The target is the bacterial addiction module toxin RelE.

Target sequence: MSLKLFRTKIFLKEYQKLSMNDQHYAKYVAYVTALLTNQPLPPEALDHPLKGNFQNYKEFHISGDLLVIYTIEENYLKLIRIGTHAQLFE

Starting minibinder sequence: MEEFDEEGEEEFMEDAMRHLWEMLRRRRRRRRSRRRRRRLSVAIRALLMVAAQFLRAILGRRE

The predicted pose of the binder on its target:
């Protein structure tokens, strides 16, 4: 029913470098919790699949520039990367 | 070598509950504005979602 949570070592390293404000943190928590409980993300999260060589990876946005890359496999929500679009794709 | 560090959902939920609770406590002691009430509402919803998941995790630990 609920997924188990796995956060990669890279995710944790990137997370420690971020300076989220209160609103970003609340959204991060709310969106991860929604995914863990199989609930849809709201439209403003812009949840969508990644293209190309990132098969089965999706992303959601905490803000216009801050996003999380994740996948769901078996019974796990796996948080892969977190950061700005520039940090993750450039 | 630190190639892998798995954190369970319980640690995520406990940290989230502590952090959001502290956030709500700070904001309740200040003059309130419309913007702060919206931020407070988001935090309250997130806290309630985490509390529900935490309760399910405790009740379902023996699965």

All structures and effects described here are computed rather than measured, with each outcome resting on a model's assessment of the predicted interface.

Q: What happens when His19Phe puts a nonpolar ring in the binder's first helix?

A: Predicted binding is essentially unchanged. The binder cannot be placed reliably on the target with either residue, so there are no contacts to compare. The starting design remains the parent sequence, the one on which further mutations are made.

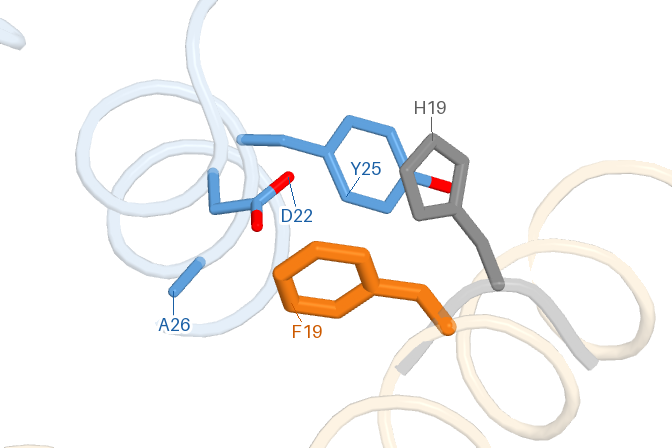
His19Phe, with the old side chain in gray, the new one in orange, and target Asp22, Tyr25 and Ala26 in blue. In every panel, a dashed line is a polar contact in that particular model; the text follows the consensus of the predictions, so the two can differ.

Q: Does Gln53Ile, in the second helix, make a difference?

A: It is expected to leave affinity about the same. Where the parent sequence has no dependable placement, this variant rests Ile53 against target Thr33, Leu36 and Thr37. These are plausible neighbors for a hydrophobic side chain, yet they bring no predicted advantage, and Gln53 stays.

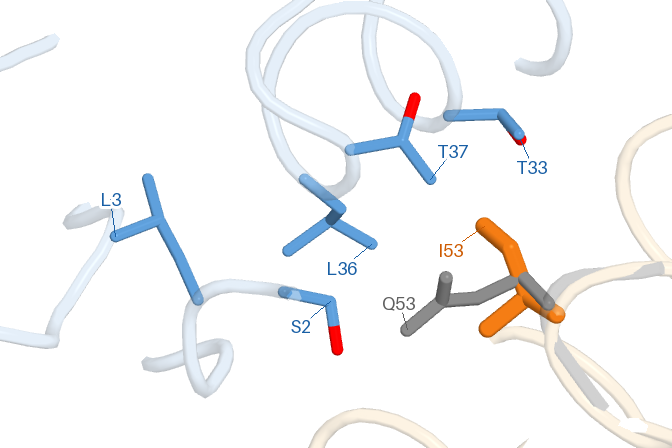
Gln53Ile near target Thr33, Leu36 and Thr37.

Q: How does the first helix respond to Leu20Lys?

A: The variant is a poorer predicted binder. Neither version settles convincingly on the target, so contacts cannot explain the result. A charge replacing leucine might disturb the binder's own packing, and Leu20 is retained.

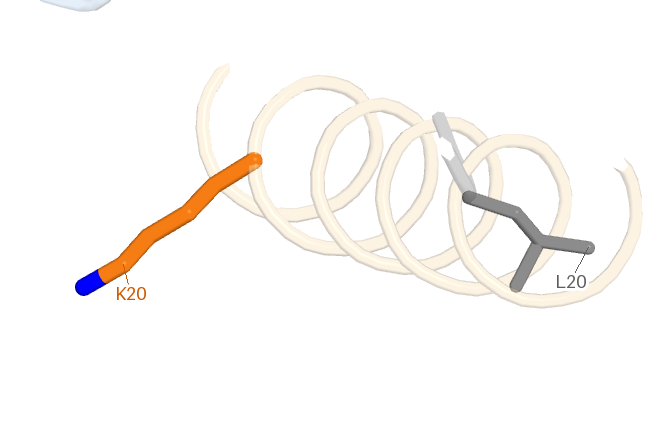
Leu20Lys, with the old binder overlaid on the new pose and no target residue near enough to draw.

Q: What comes of Ala46Thr in the second helix?

A: This mutation is predicted to improve binding. The previously uncertain complex now has a defined arrangement, with Thr46 against Ala26 in a target helix. Threonine's modest extra bulk may fill space beside that small target side chain. The variant becomes the parent sequence.

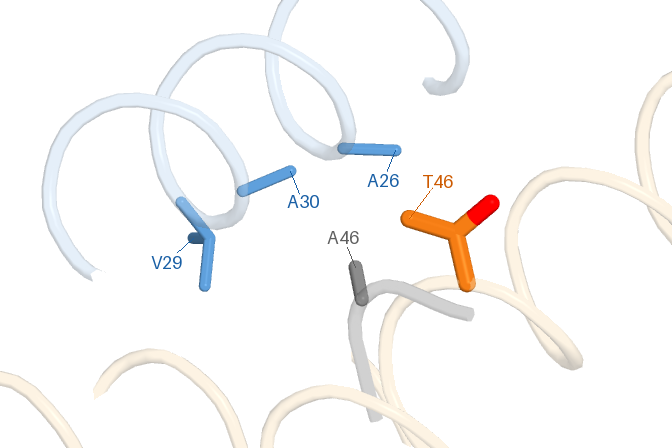
Ala46Thr beside target Ala26, Val29 and Ala30.

Q: One helical turn earlier, what does Ala43Arg do?

A: It is expected to reduce affinity. Ala43 lies against target Asp22, whereas the arginine variant has no reliable placement. An opposite charge might look attractive here, but the site probably lacks room for so long a side chain. Ala43 stays.

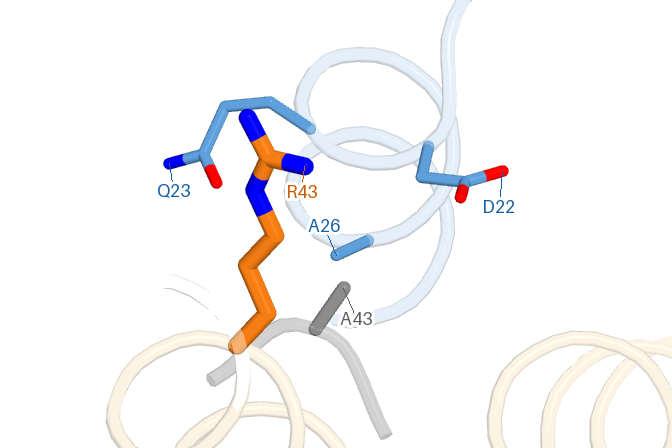
Ala43Arg with target Asp22, Gln23 and Ala26.

Q: And if Arg39Leu removes a charge earlier in the same helix?

A: The predicted effect is negative. The backbone of Arg39 forms a hydrogen bond to target Gln23, while Leu39 only leans against that residue. Because the bond comes from the backbone, the mutation may act indirectly, by altering how this part of the helix sits. Arg39 is kept.

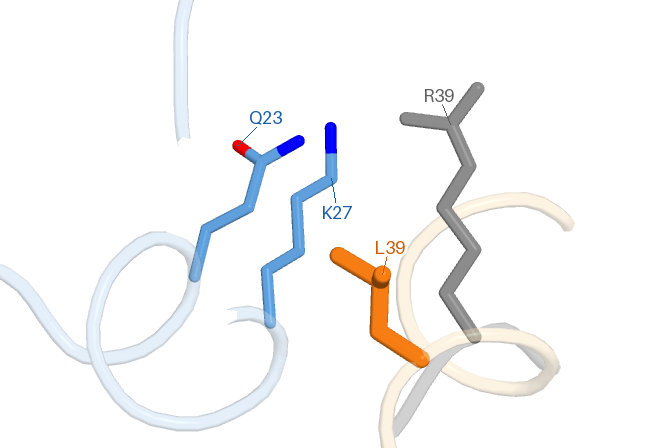
Arg39Leu near target Gln23 and Lys27, with the old binder superimposed on the new pose.

Q: What is the effect of Glu7Phe, in the loop before the first helix?

A: Predicted affinity hardly moves. Neither side chain keeps a lasting contact with the target, so the new ring apparently finds no surface to cover. Binder Arg39 gains some packing against target Gln23 without evident benefit, and the parent sequence stands.

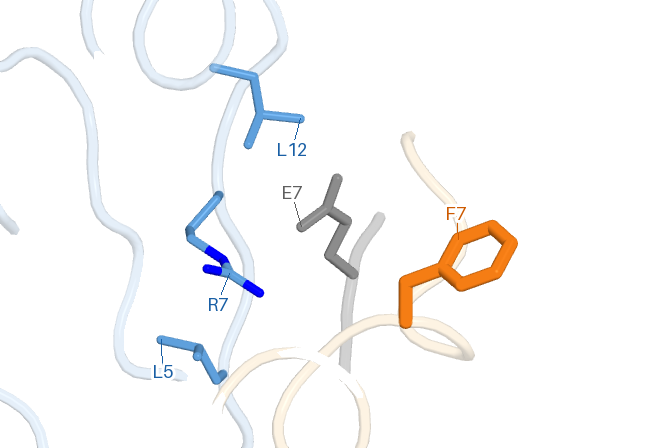
Glu7Phe with target Leu5, Arg7 and Leu12.

Q: Does it matter if Phe4Trp enlarges a ring in that loop?

A: The predicted effect is neutral. Phe4 rests on target Phe6, and tryptophan holds no consistent contact in its place. That suggests the aromatic pairing contributes little. The mutation is not carried forward.

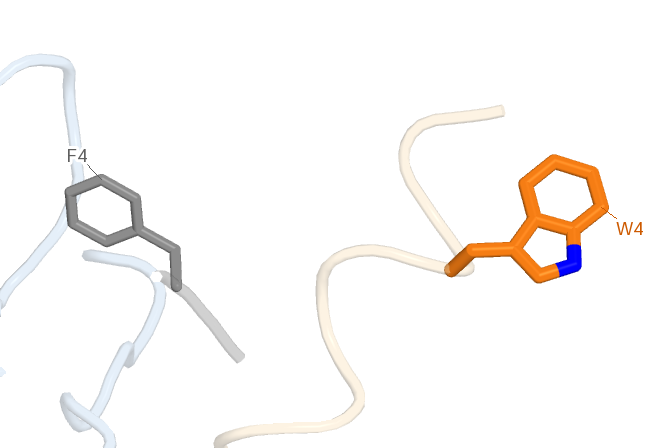
Phe4Trp, with the old binder overlaid on the new pose and no target residue within drawing range.

Q: Back in the second helix, how does Gln53Ser fare?

A: It is an equally good predicted binder. Gln53 only grazes target Thr33, Thr37 and Gln39, and serine keeps a faint contact with Thr33, while binder Arg61 gains a hydrogen bond to target Ser2. Since isoleucine is also neutral, position 53 seems tolerant of both size and polarity. Glutamine remains.

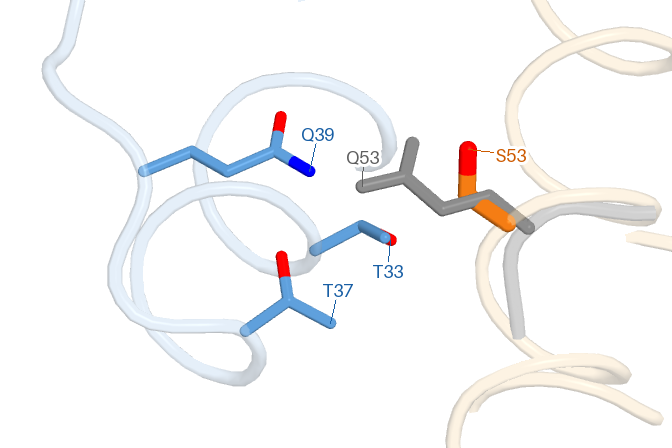
Gln53Ser beside target Thr33, Thr37 and Gln39.

Q: What follows when Gly8Pro restricts the binder's loop?

A: No appreciable change in affinity is expected. Glycine and proline both just brush target Leu5 and Arg7. They differ greatly in backbone freedom, so flexibility here appears to matter little, and the parent sequence is unchanged.

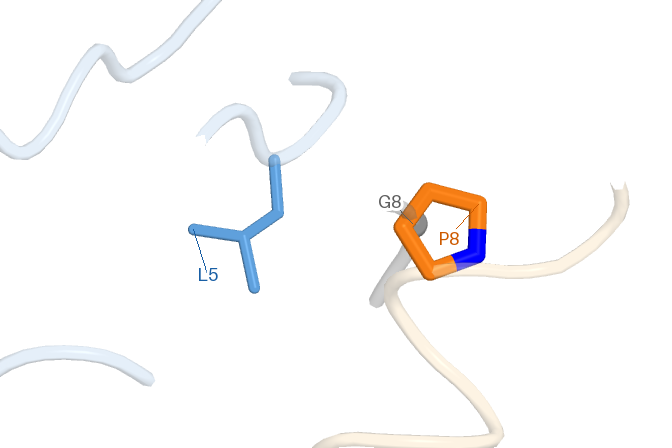
Gly8Pro next to target Leu5.

Q: What does a trial of Phe12Glu, in the first helix, show?

A: The variant is expected to be a far weaker binder. Phe12 nestles among target Leu5, Arg7, Tyr28, Val29 and Val32, bridging a strand and a helix. With glutamate, the binder no longer finds a dependable position. The likely reason is that this largely hydrophobic patch suits a broad nonpolar ring, whereas a carboxylate covers less of it and is costly to remove from water. Phe12 stays.

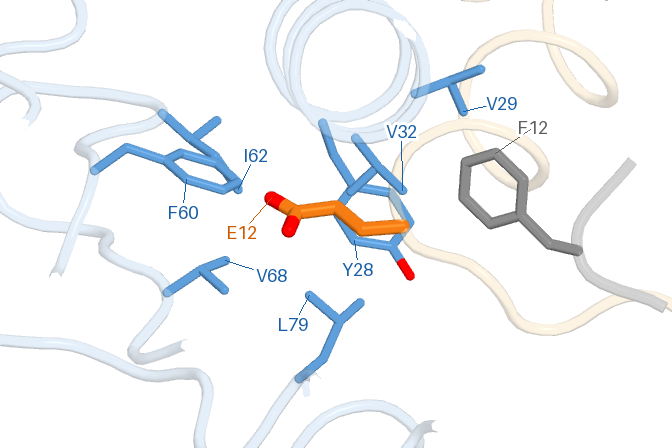
Phe12Glu, with the variant laid onto the earlier design's pose, among target residues including Tyr28, Val29 and Val32.

Q: How about Val50Ser, which puts a small polar residue in the second helix?

A: It is expected to enhance affinity greatly. Val50 sits against target Val29, Ala30 and Thr33. Serine keeps the packing with Val29 and Ala30, and its backbone forms a hydrogen bond to Thr33.

Elsewhere, binder Phe54 gains contact with target Leu5 and Leu36, and binder Arg61 bonds to target Ser2. Lost are a backbone hydrogen bond from binder Asp15 to target Tyr25 and the contact of binder Ala16 with target Val29. The smaller side chain may let the second helix settle more favorably, so the benefit need not come from the hydroxyl itself. Val50Ser joins Ala46Thr in the parent sequence.

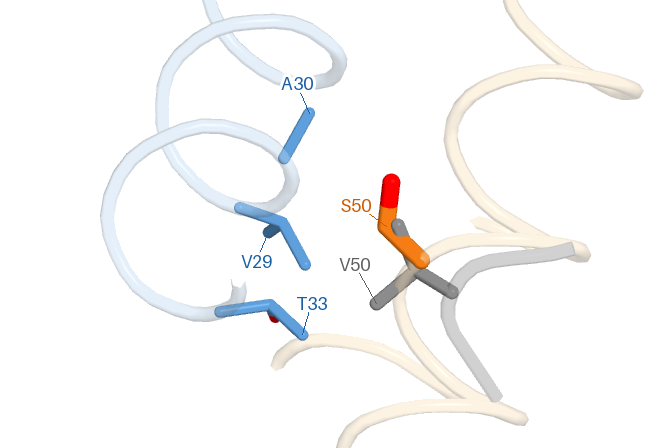
Val50Ser facing target Val29, Ala30 and Thr33.

Q: Near the binder's C-terminus, what does Arg61Gln bring?

A: It is predicted to impair binding. Arg61 hydrogen-bonds to target Ser2 and lies along Lys4. Glutamine preserves the bond but lies against target Met1 instead. Contacts also change farther away: binder Phe12 trades target Arg7 for Leu36, and binder Asp15 loses its hydrogen bond to target Tyr15. Arginine's reach may help maintain the wider arrangement, and it is retained.

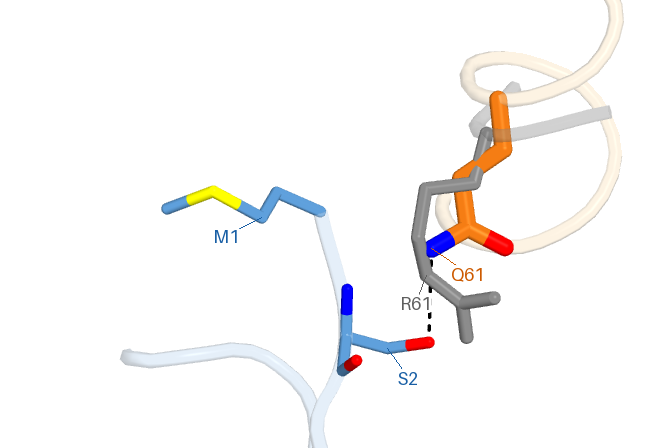
Arg61Gln near target Met1 and Ser2, with the old binder overlaid on the new pose.

Q: Returning to the first helix, what happens with His19Arg?

A: The predicted effect is strongly negative. Both residues contact target Tyr25, but with arginine the binder shifts. Binder Asp15 loses its hydrogen bonds to target Tyr15 and Tyr25, and binder Glu9 moves its packing from target Leu5 to Lys4. New contacts, such as binder Met13 with target Thr33, evidently do not compensate.

A compact ring may fit here better than a long, charged chain. The neutral phenylalanine trial is compatible with that idea, though it involves a parent sequence with no settled placement. His19 stays.

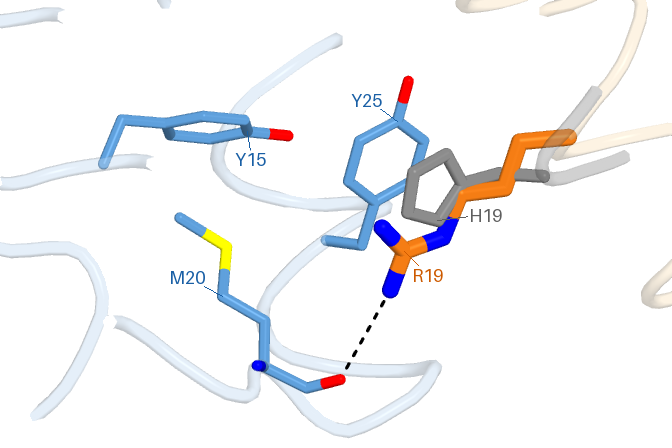
His19Arg with target Tyr15, Met20 and Tyr25.

Q: How does Phe54Leu, an exchange of hydrophobic residues in the second helix, turn out?

A: It gives a poorer predicted binder. Phe54 spans target Leu5, Thr33 and Leu36, while leucine only skims Thr33 and Leu36. Binder Ser50 also loses its contact with target Ala30, and its hydrogen bond to Thr33 gives way to simple packing. Hydrophobicity alone seems insufficient without the ring's reach, so Phe54 is kept.

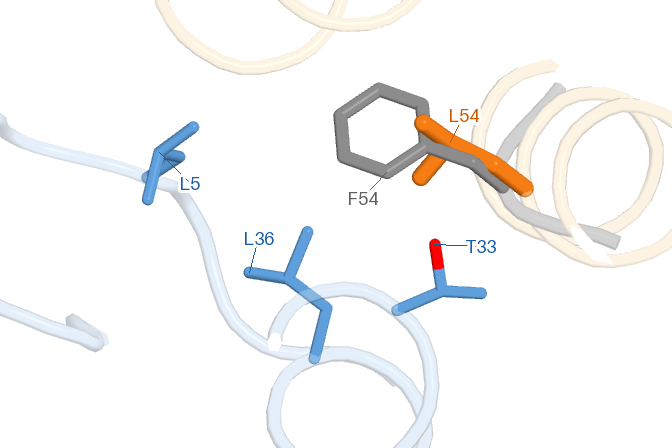
Phe54Leu beside target Leu5, Thr33 and Leu36.

Q: A turn farther along, what is the result of Ala57Ile?

A: Affinity is expected to fall. Ala57 scarcely reaches target Ser2 and Thr37, and isoleucine makes fuller contact with both. However, target Thr33 loses its hydrogen bond with the backbone of binder Ser50 and its packing with binder Phe54. The added bulk may prop the helix away from more valuable contacts. Ala57 remains.

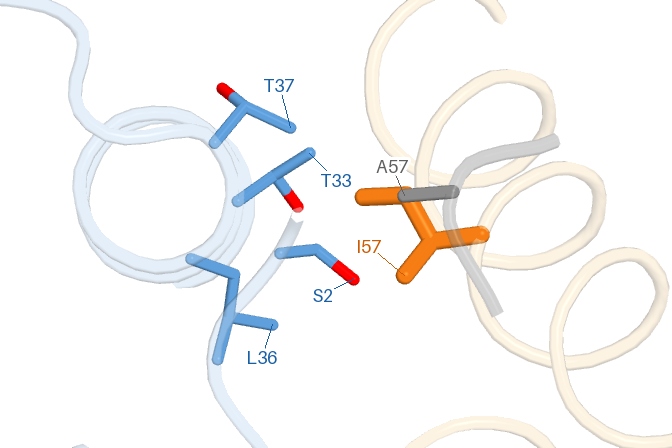
Ala57Ile with target Ser2, Thr33, Leu36 and Thr37.

Q: What does Gly8Ala do by adding a methyl group to the loop?

A: Predicted binding stays about level. Gly8 lightly touches target Arg7, whereas alanine rests on target Leu5. Binder Asp5 and Glu11 gain salt bridges to target Arg7, but binder Phe12 loses contact with it. Binder Arg39 and Leu47 also lose their interactions with target Gln23 and Ala26, respectively. Gains and losses may cancel, and the mutation is not adopted.

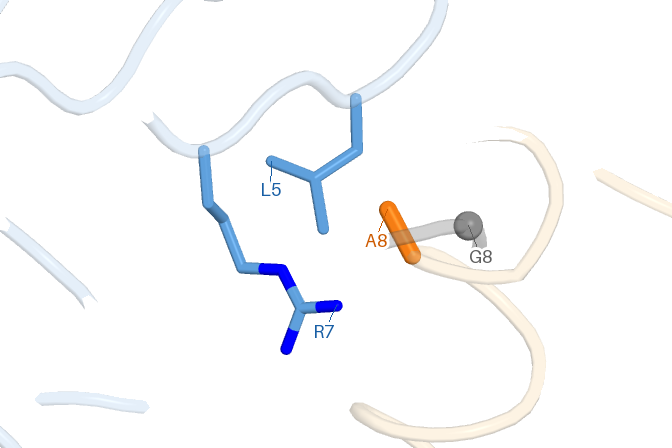
Gly8Ala near target Leu5 and Arg7.

The best design overall carries Ala46Thr and Val50Ser. It has a confidently modelled interface and is a far better predicted binder than the starting design.

Final sequence: MEEFDEEGEEEFMEDAMRHLWEMLRRRRRRRRSRRRRRRLSVAIRTLLMSAAQFLRAILGRRE

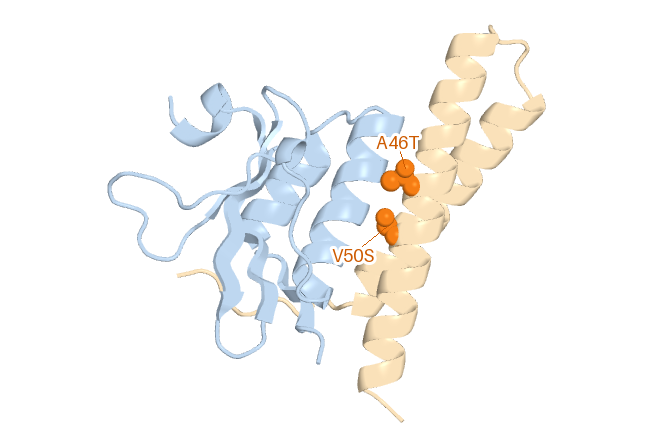
The final complex, with the target in pale blue, the binder in pale orange, and the side chains that differ from the start as orange spheres.

What, then, does RelE want from a binder? The predictions favor large aromatic side chains at binder positions 12 and 54, covering the mostly nonpolar surface formed by target Leu5, Tyr28, Val29, Val32 and Leu36. Where the binder's second helix runs close to the target, they favor small residues: alanine at 43 and 57, threonine at 46, and especially serine at 50.

Around this core, the predictions favor keeping binder His19 against target Tyr25, Arg39 beside target Gln23, and Arg61 reaching target Ser2 and Lys4. The model also shows binder Asp15 bonding to target Tyr15 and Tyr25, and binder Arg26 pairing with target Asp22, although no trial isolates either. Binder positions 4, 7, 8 and 53 appear indifferent to the mutations tried.

The changes to avoid, on these predictions, are above all a negative charge at binder position 12 and arginine at 19, followed by bulk at 43 or 57, leucine at 39 or 54, lysine at 20, and glutamine at 61. A new local contact seems worth having only if the binder as a whole stays well seated on the target.